# A nanobody against the first cryptic polo box of PLK4

PLK4 is a serine/threonine protein kinase that governs centriole duplication. The target here is its cryptic polo box 1 (CPB1) domain, from Nematostella vectensis. The site combines a helical face of lysines and hydrophobic residues with neighboring strands and a polar loop.

Target sequence: SLGELTEPLNAERLRPIRQKTRNAVVSITDEAEVCLEFLQQKGGQSIVTEVIRIASNGMKISVYQPSEAEKVLGSEPPLPPSAGNGSYLFPSLPSKYWKKYKYAAKFVQLVRKL

Starting nanobody (VHH): EVQLVESGGGLVQAGGSLRLFCAASGFTFSDYLDAWLRQAPGKRREWVATINRRGDTEYADSVKDRFTISRDNAKNTVSLQMNSLKPEDTAIYFCARGEDLGLDVPDFAFDYWGQGTQVTVSS

Predicted starting complex, target first:
Amino acid sequence: SLGELTEPLNAERLRPIRQKTRNAVVSITDEAEVCLEFLQQKGGQSIVTEVIRIASNGMKISVYQPSEAEKVLGSEPPLPPSAGNGSYLFPSLPSKYWKKYKYAAKFVQLVRKL
Amino acid sequence: EVQLVESGGGLVQAGGSLRLFCAASGFTFSDYLDAWLRQAPGKRREWVATINRRGDTEYADSVKDRFTISRDNAKNTVSLQMNSLKPEDTAIYFCARGEDLGLDVPDFAFDYWGQGTQVTVSS
């Protein structure tokens, strides 16, 4: 289960923000989606290895690897590729993503209090 | 009742050492992450160090090689050994605990916070 998290996160009406941590970037987009970009260092560059993109109402979760053209860390989260990404609804989110979703939910809670 | 209580703060000369302690009680979950953060006058709270249940540690660049975070699972305490202290280390130091979510953790991930202990480093 998602532990204490019984409802999906809600990022509606939050302003965009982008915060880099040591191994990820957490952000709220202009469309109020919540993105986690996971990073690896290669050759002095930060490479995005996985993106978790969560709709503003918290219900739809997209998990994907960026295209080769978008994998170097930039100013915005990479867009999902046209095919081959995973898409889940909150009640059916695989357990391997539960901690990551909780992280995004805590980030949203903090931002809403600012 | 869940509590985090810091102790060990005080006034110390530059170049000196100080050890902070954080006593944890009342927690029921087992996969937690402990941290020290600090807030200097007029500045935002900044992360200092983390330690997880397995003993893995991370440090802010500004304190790396000078500070050591450790925990005693039997006593349910977390400590921060601070060596080679500088005036810029002057701050209120907070211990914090949250669920270990597998990411490096800015302060928004911590569910529980102590009240803080003042460390003042004079020249």

Residues are numbered sequentially along each chain, not by an antibody scheme. Every structure and binding outcome is computed, and none is measured. Each trial modifies the working design, the best so far, beginning with a nanobody that has no reliable placement on the target.

## The CDR3 loop and the helical face

Trial 1 puts aspartate in place of Glu99 and tyrosine in place of both Leu101 and Pro106, all in the binder's third complementarity-determining region, CDR3. The predicted binding outcome, compared with the start, is a loss. Neither version has a dependable pose, so contacts cannot explain the difference, and the starting sequence stays.

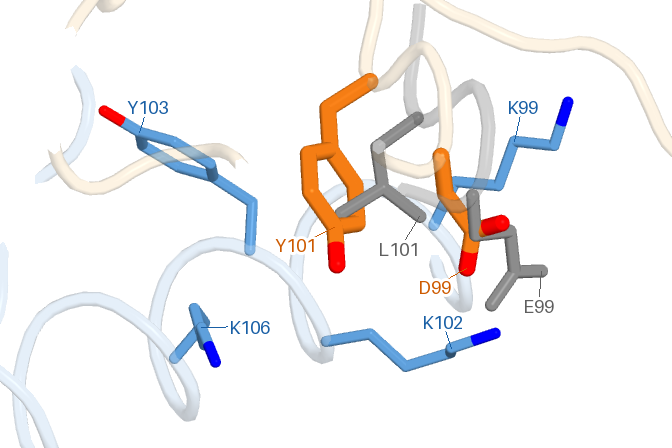
Binder Tyr101 and Asp99 (orange) replace leucine and glutamate (gray), with target Lys99, Lys102, Tyr103 and Lys106 in blue. In every panel, a dashed line is a polar contact in that particular model; the text counts only contacts that most of the models share.

Trial 2 looks at phenylalanine in place of binder Leu103, and the prediction is enhanced binding. A defined pose emerges, with the ring against target Phe38, Lys100 and Tyr103 and the residue's backbone hydrogen-bonded to target Asn23. Aromatic rings and a lysine's hydrocarbon stem probably suit a broad, flat side chain better than a branched one. Phe103 enters the working design.

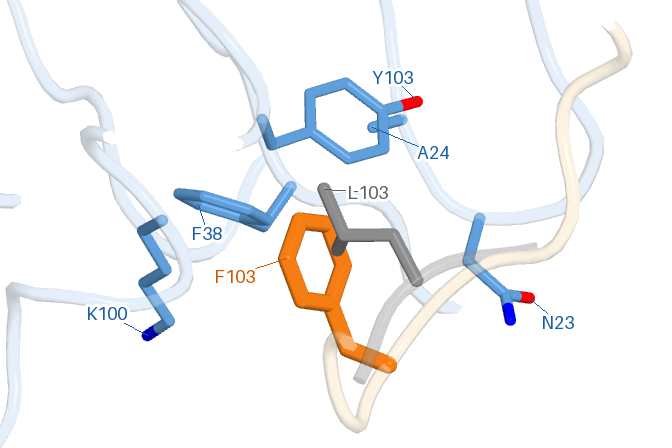
Phenylalanine replaces binder Leu103 near target Asn23, Phe38, Lys100 and Tyr103.

As for leucine in place of binder Ala109, in trial 3, predicted binding is essentially unaffected. Alanine grazes target Lys106, whereas leucine rests on target Tyr103. Binder Asp31 also gains hydrogen bonds to target Ser1, but binder Asp104 loses its bond to the backbone of target Asn23. These changes may offset each other, and alanine is retained.

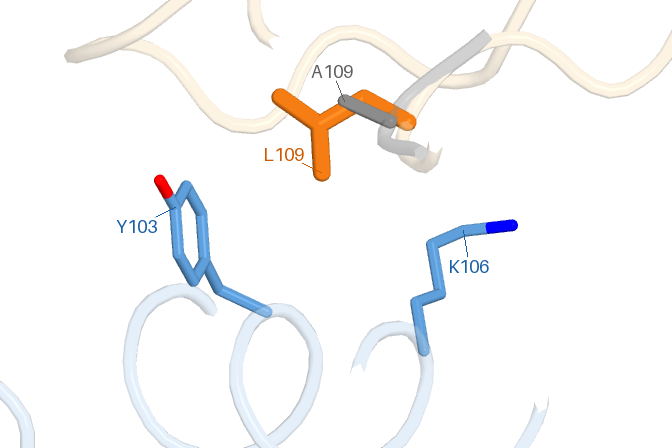
Leucine replaces binder Ala109 beside target Tyr103 and Lys106.

With tryptophan in place of Asp100, in trial 4, the binder is expected to bind far worse. Aspartate hydrogen-bonds through its backbone to target Lys99, and the variant has no reliable pose. Since tryptophan offers the same backbone atoms, its bulk or the missing charge may disturb the loop's shape. Asp100 stays.

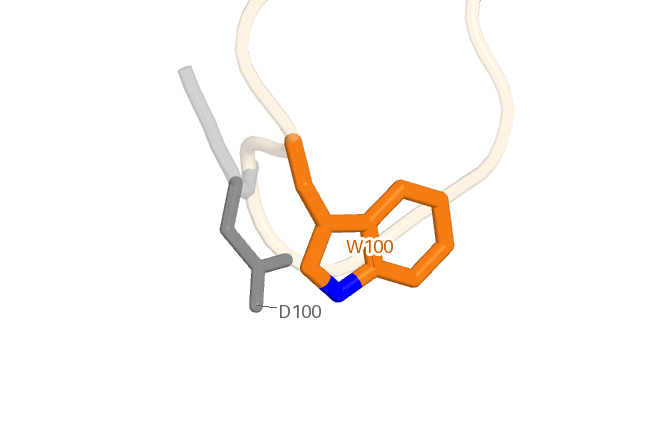
Tryptophan replaces binder Asp100, with no target residue near enough to draw.

## CDR3 between the helix and the polar loop

In trial 5, the computed outcome for methionine in place of binder Pro106 is a loss against the working design. Proline nestles against target Thr21 and Tyr103, while methionine only brushes target Gln19. Binder Asp104 gains a salt bridge to target Arg22, but hydrogen bonds from binder Phe103 to target Asn23 and from Asp104 to target Thr21 disappear. The long, flexible chain seems to fit poorly, and proline remains.

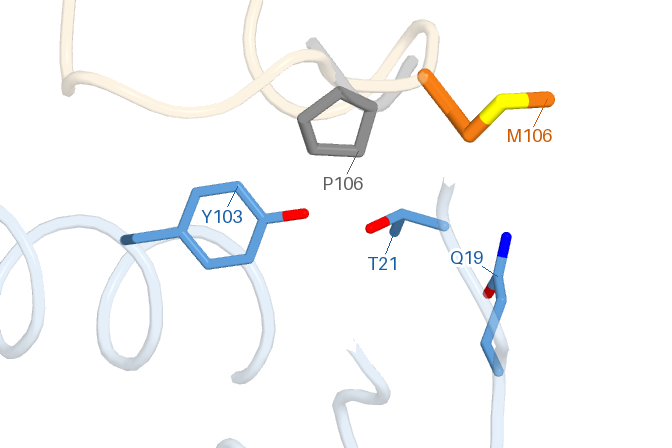
Methionine replaces binder Pro106 near target Gln19, Thr21 and Tyr103.

Trial 6 examines glycine in place of binder Phe103. The prediction is sharply reduced binding. The ring that lay against target Phe38, Lys100 and Tyr103 is gone, as is the defined pose. Glycine presumably leaves that surface uncovered and loosens the loop, and it is not kept.

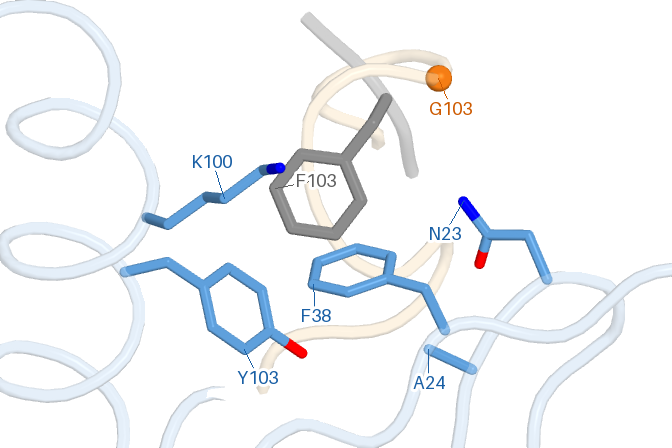
Glycine replaces binder Phe103 near target Phe38, Lys100 and Tyr103.

When trial 7 puts valine in place of binder Asp104, modelled binding suffers greatly. Aspartate hydrogen-bonds to target Thr21, Tyr103 and the backbone of Asn23. Valine's hydrocarbon side chain can accept no such bonds, which likely explains why the binder's placement becomes uncertain. Aspartate is retained.

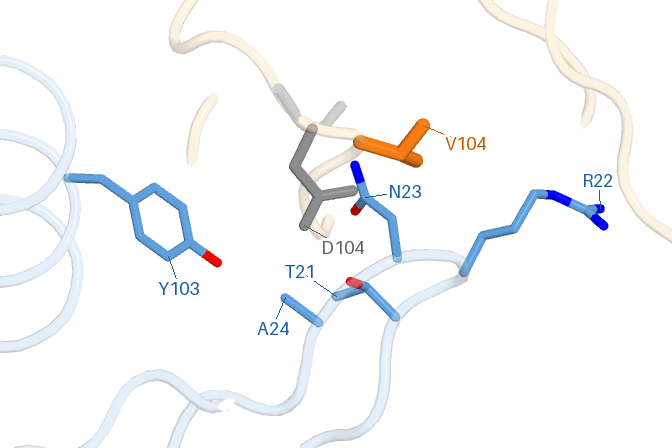
Valine replaces binder Asp104 among target Thr21, Arg22, Asn23 and Tyr103.

## The charged margins

With glycine in place of Asp111, in trial 8, the binder is predicted to hold the target far more weakly. This CDR3 aspartate forms a salt bridge with target Lys106, and without it no dependable pose remains. Lost charge pairing and added backbone freedom may both contribute. Asp111 stays.

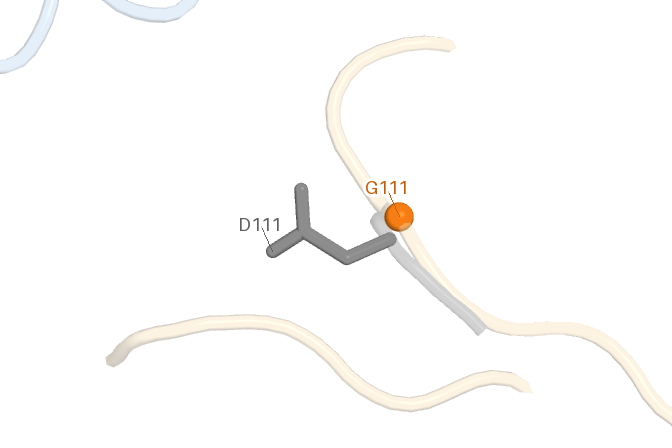
Glycine replaces binder Asp111, with the old binder laid onto the new pose and no target residue close enough to draw.

Trial 9 gives the binder tyrosine in place of Glu58 in CDR2, glutamate in place of Gly102 and phenylalanine in place of Asp104. The predicted outcome is a large loss. Gly102 has no steady contact to give up, but the other replacements remove the carboxylates that pair with target Arg22 and hydrogen-bond to target Thr21 and Asn23. The pose becomes uncertain, no single replacement can be blamed, and none is kept.

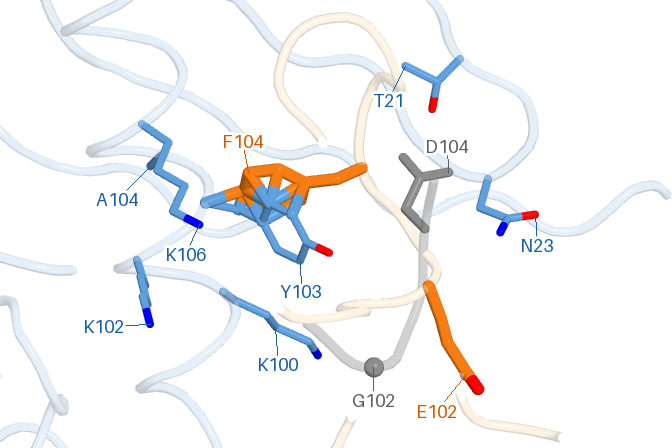
Binder Phe104 and Glu102 replace aspartate and glycine near target Thr21, Asn23, Lys100 and Tyr103.

## Around the target's Tyr103

Trial 10 looks at phenylalanine in place of binder Leu101, and the model indicates enhanced binding. Leucine lies against target Tyr103 and Lys106, and phenylalanine keeps those partners while reaching target Lys102. Lysines are charged only at their tips, so the wider ring plausibly covers more of their nonpolar stems. Phe101 joins Phe103 in the working design.

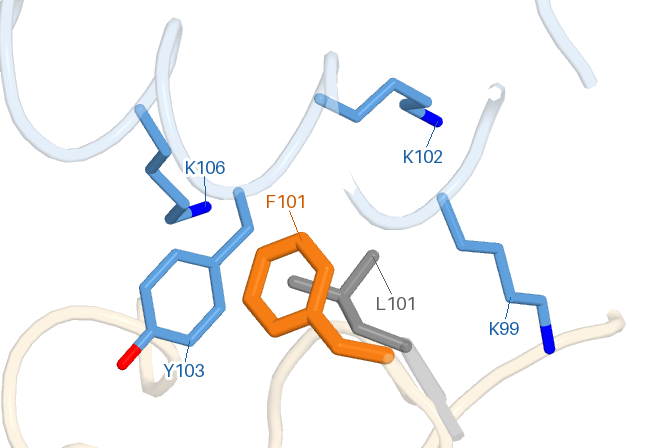
Phenylalanine replaces binder Leu101 beside target Lys99, Lys102, Tyr103 and Lys106.

In trial 11, the binder takes glutamate in place of Phe101, threonine in place of Asp104 and tryptophan in place of Ala109, and predicted binding suffers badly. Together these remove a ring from the target's helix, withdraw a carboxylate from its polar loop and add bulk near its Lys106. No reliable pose results, and the effects cannot be separated. All are discarded.

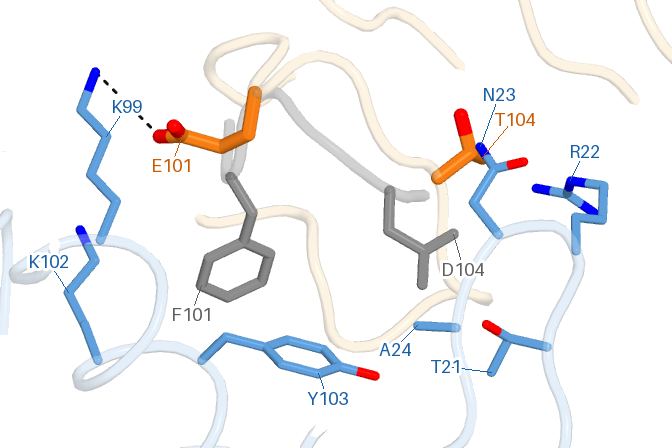
Binder Thr104 and Glu101 replace aspartate and phenylalanine near target Thr21, Asn23, Lys102 and Tyr103.

With glycine in place of Phe103, now alongside Phe101 in trial 12, the binder is again expected to bind far worse. Packing against target Phe38, Lys100 and Tyr103 gives way to an undefined pose. The ring at binder position 101 apparently cannot compensate, and Phe103 stays.

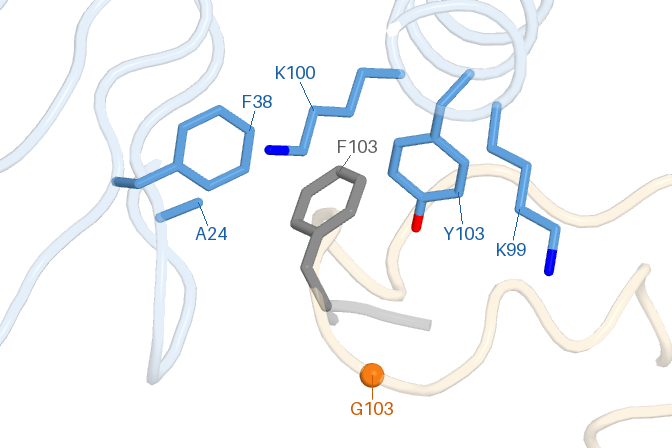
Glycine replaces binder Phe103 beside target Ala24, Phe38, Lys100 and Tyr103.

## The three CDRs and the target's strands

Trial 13 combines glycine in place of binder Ser30 in CDR1, aspartate in place of Glu58 and alanine in place of Pro106. The predicted outcome, relative to the working design, is a large gain. Position 30 makes no steady contact in either form, and Asp58 preserves the salt bridge to target Arg22. Where proline lay against target Thr21 and Tyr103, alanine meets target Gln19 and hydrogen-bonds through its backbone to Tyr103.

Nearby, binder Val105 and Ala109 settle onto that tyrosine, and binder Phe101 reaches target Lys99. Binder Asp104 releases the tyrosine, and binder Phe103 loses its backbone bond to target Asn23. Alanine has the amide hydrogen that proline lacks and may let the loop reseat, but no variant isolates its contribution. All three replacements are carried forward.

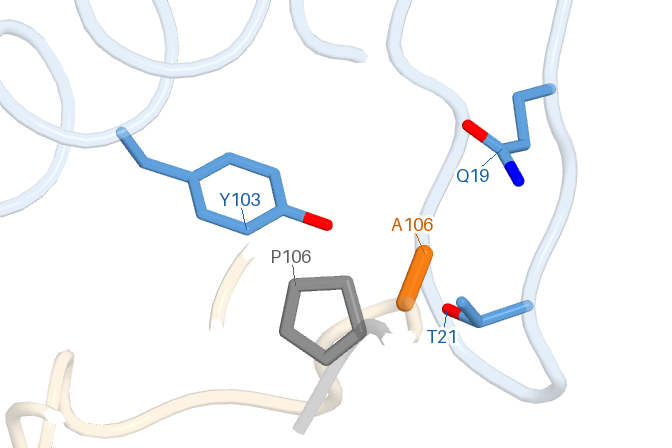
Alanine replaces binder Pro106 near target Gln19, Thr21 and Tyr103.

## The surface beside the target's Phe38

Trial 14 examines leucine in place of binder Phe103. The prediction is greatly reduced binding. Leucine still touches target Phe38 and Tyr103 but misses Lys100, while binder Phe101 and Val105 lose their respective contacts with target Lys99 and Tyr103. Hydrophobicity alone seems insufficient here, and the ring is retained.

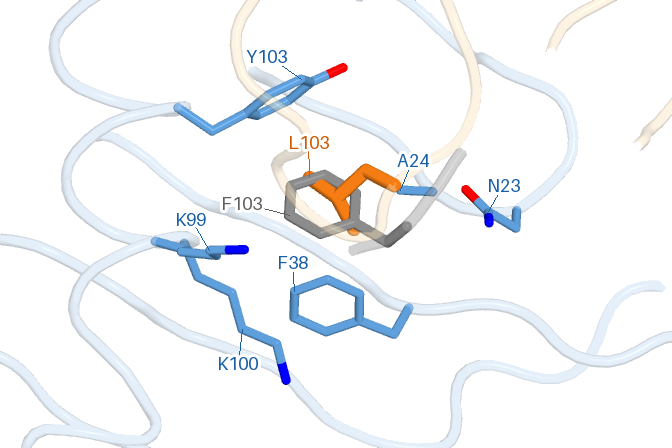
Leucine replaces binder Phe103 near target Phe38, Lys99, Lys100 and Tyr103.

As for glycine in place of binder Phe103, in trial 15, computed binding suffers severely. Without the ring against target Phe38, Lys100 and Tyr103, even the rearranged interface has no dependable pose. The working design is unchanged.

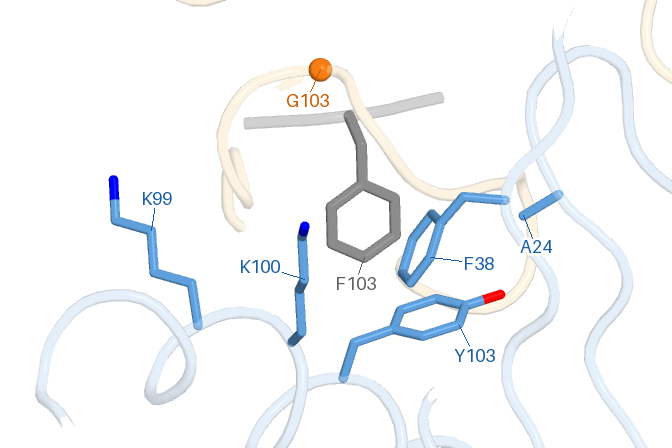
Glycine replaces binder Phe103 among target Ala24, Phe38, Lys100 and Tyr103.

With serine in place of Asn52 in CDR2, tyrosine in place of Phe101 and leucine in place of Phe103, the binder of trial 16 is expected to bind far worse. Asn52 has no steady target partner, whereas both phenylalanines lie against the helix, and the variant cannot be reliably placed. Leucine alone is costly in trial 14, so this result says little about serine or tyrosine. None is kept.

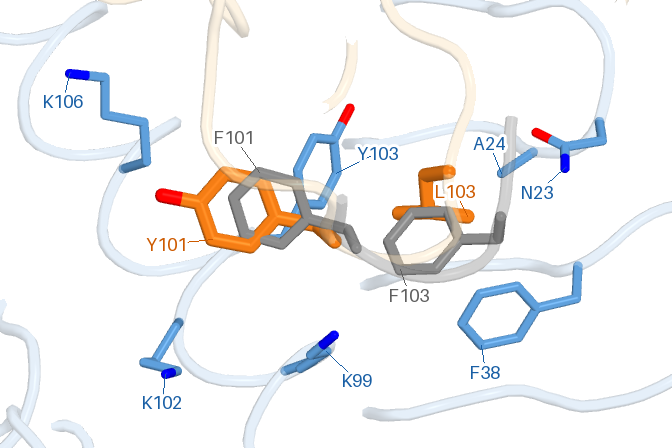
Binder Leu103 and Tyr101 replace phenylalanines near target Phe38, Lys99, Lys102 and Tyr103.

Trial 17 puts leucine in place of binder Phe103, isoleucine in place of Val105 and leucine in place of Ala109. The modelled outcome is a large loss. The pose shifts, and Leu103 misses target Phe38. Beyond target Tyr103, Ile105 now reaches the target's Thr21 and Ala24, and Leu109 its Lys106, Phe107 and Leu110, but binder Asp100 and Phe101 let go of target Lys99. Wider aliphatic packing apparently cannot make up for the missing ring, and the working design stands.

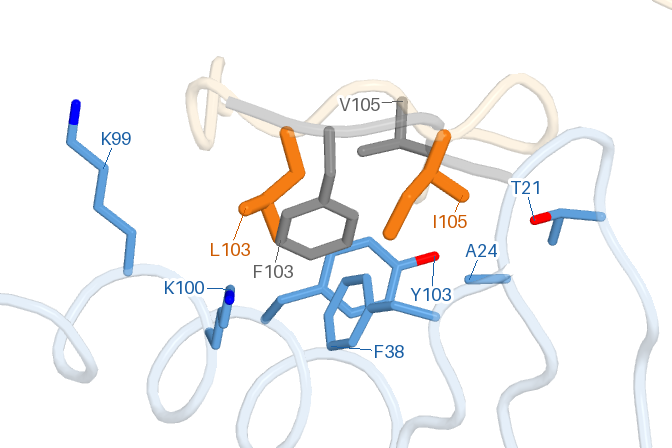
Binder Leu103 and Ile105 replace phenylalanine and valine near target Thr21, Ala24, Phe38 and Tyr103.

## The whole interface

The best design is that of trial 13, which has a confidently modelled interface and is predicted to bind far better than the start. It carries the replacements Gly30, Asp58, Phe101, Phe103 and Ala106.

Final nanobody: EVQLVESGGGLVQAGGSLRLFCAASGFTFGDYLDAWLRQAPGKRREWVATINRRGDTDYADSVKDRFTISRDNAKNTVSLQMNSLKPEDTAIYFCARGEDFGFDVADFAFDYWGQGTQVTVSS

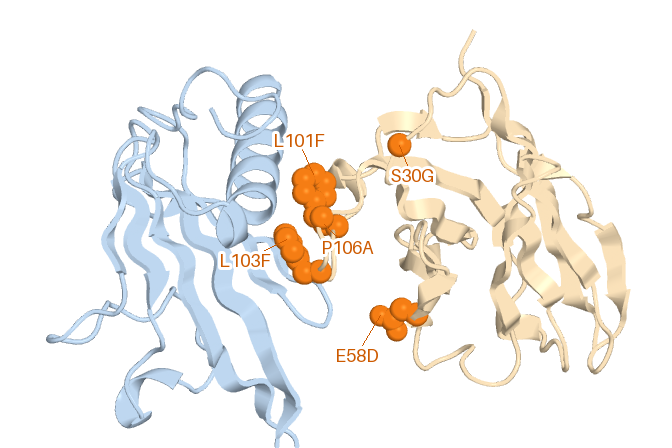
The final complex has the target in pale blue, the binder in pale orange and side chains that differ from the start as orange spheres.

The predictions favor a CDR3 that surrounds target Tyr103 with nonpolar side chains. The clearest preference is for phenylalanine at binder position 103, against target Phe38 and Lys100, followed by phenylalanine at 101 along the helix's lysines. Binder Phe108, never varied, extends this surface across target Val26, Phe107 and Leu110. Compact residues suffice at binder positions 105, 106 and 109, although alanine at 106 is supported only in combination.

Around this core, the models favor acidic residues facing the target's basic ones. Binder Asp104 hydrogen-bonds to the polar loop and, like Asp58, pairs with target Arg22, against which framework Trp47 rests. Binder Glu99 pairs with target Lys102, and binder Asp111 with target Lys106.

The changes to avoid in the binder, by these predictions, are leucine or glycine at 103, valine at 104, tryptophan at 100, methionine at 106 and glycine at 111. Extra hydrophobic bulk is not enough in itself, as leucine at 109 shows: the target appears to reward well-placed rings that leave the surrounding charge pairs intact.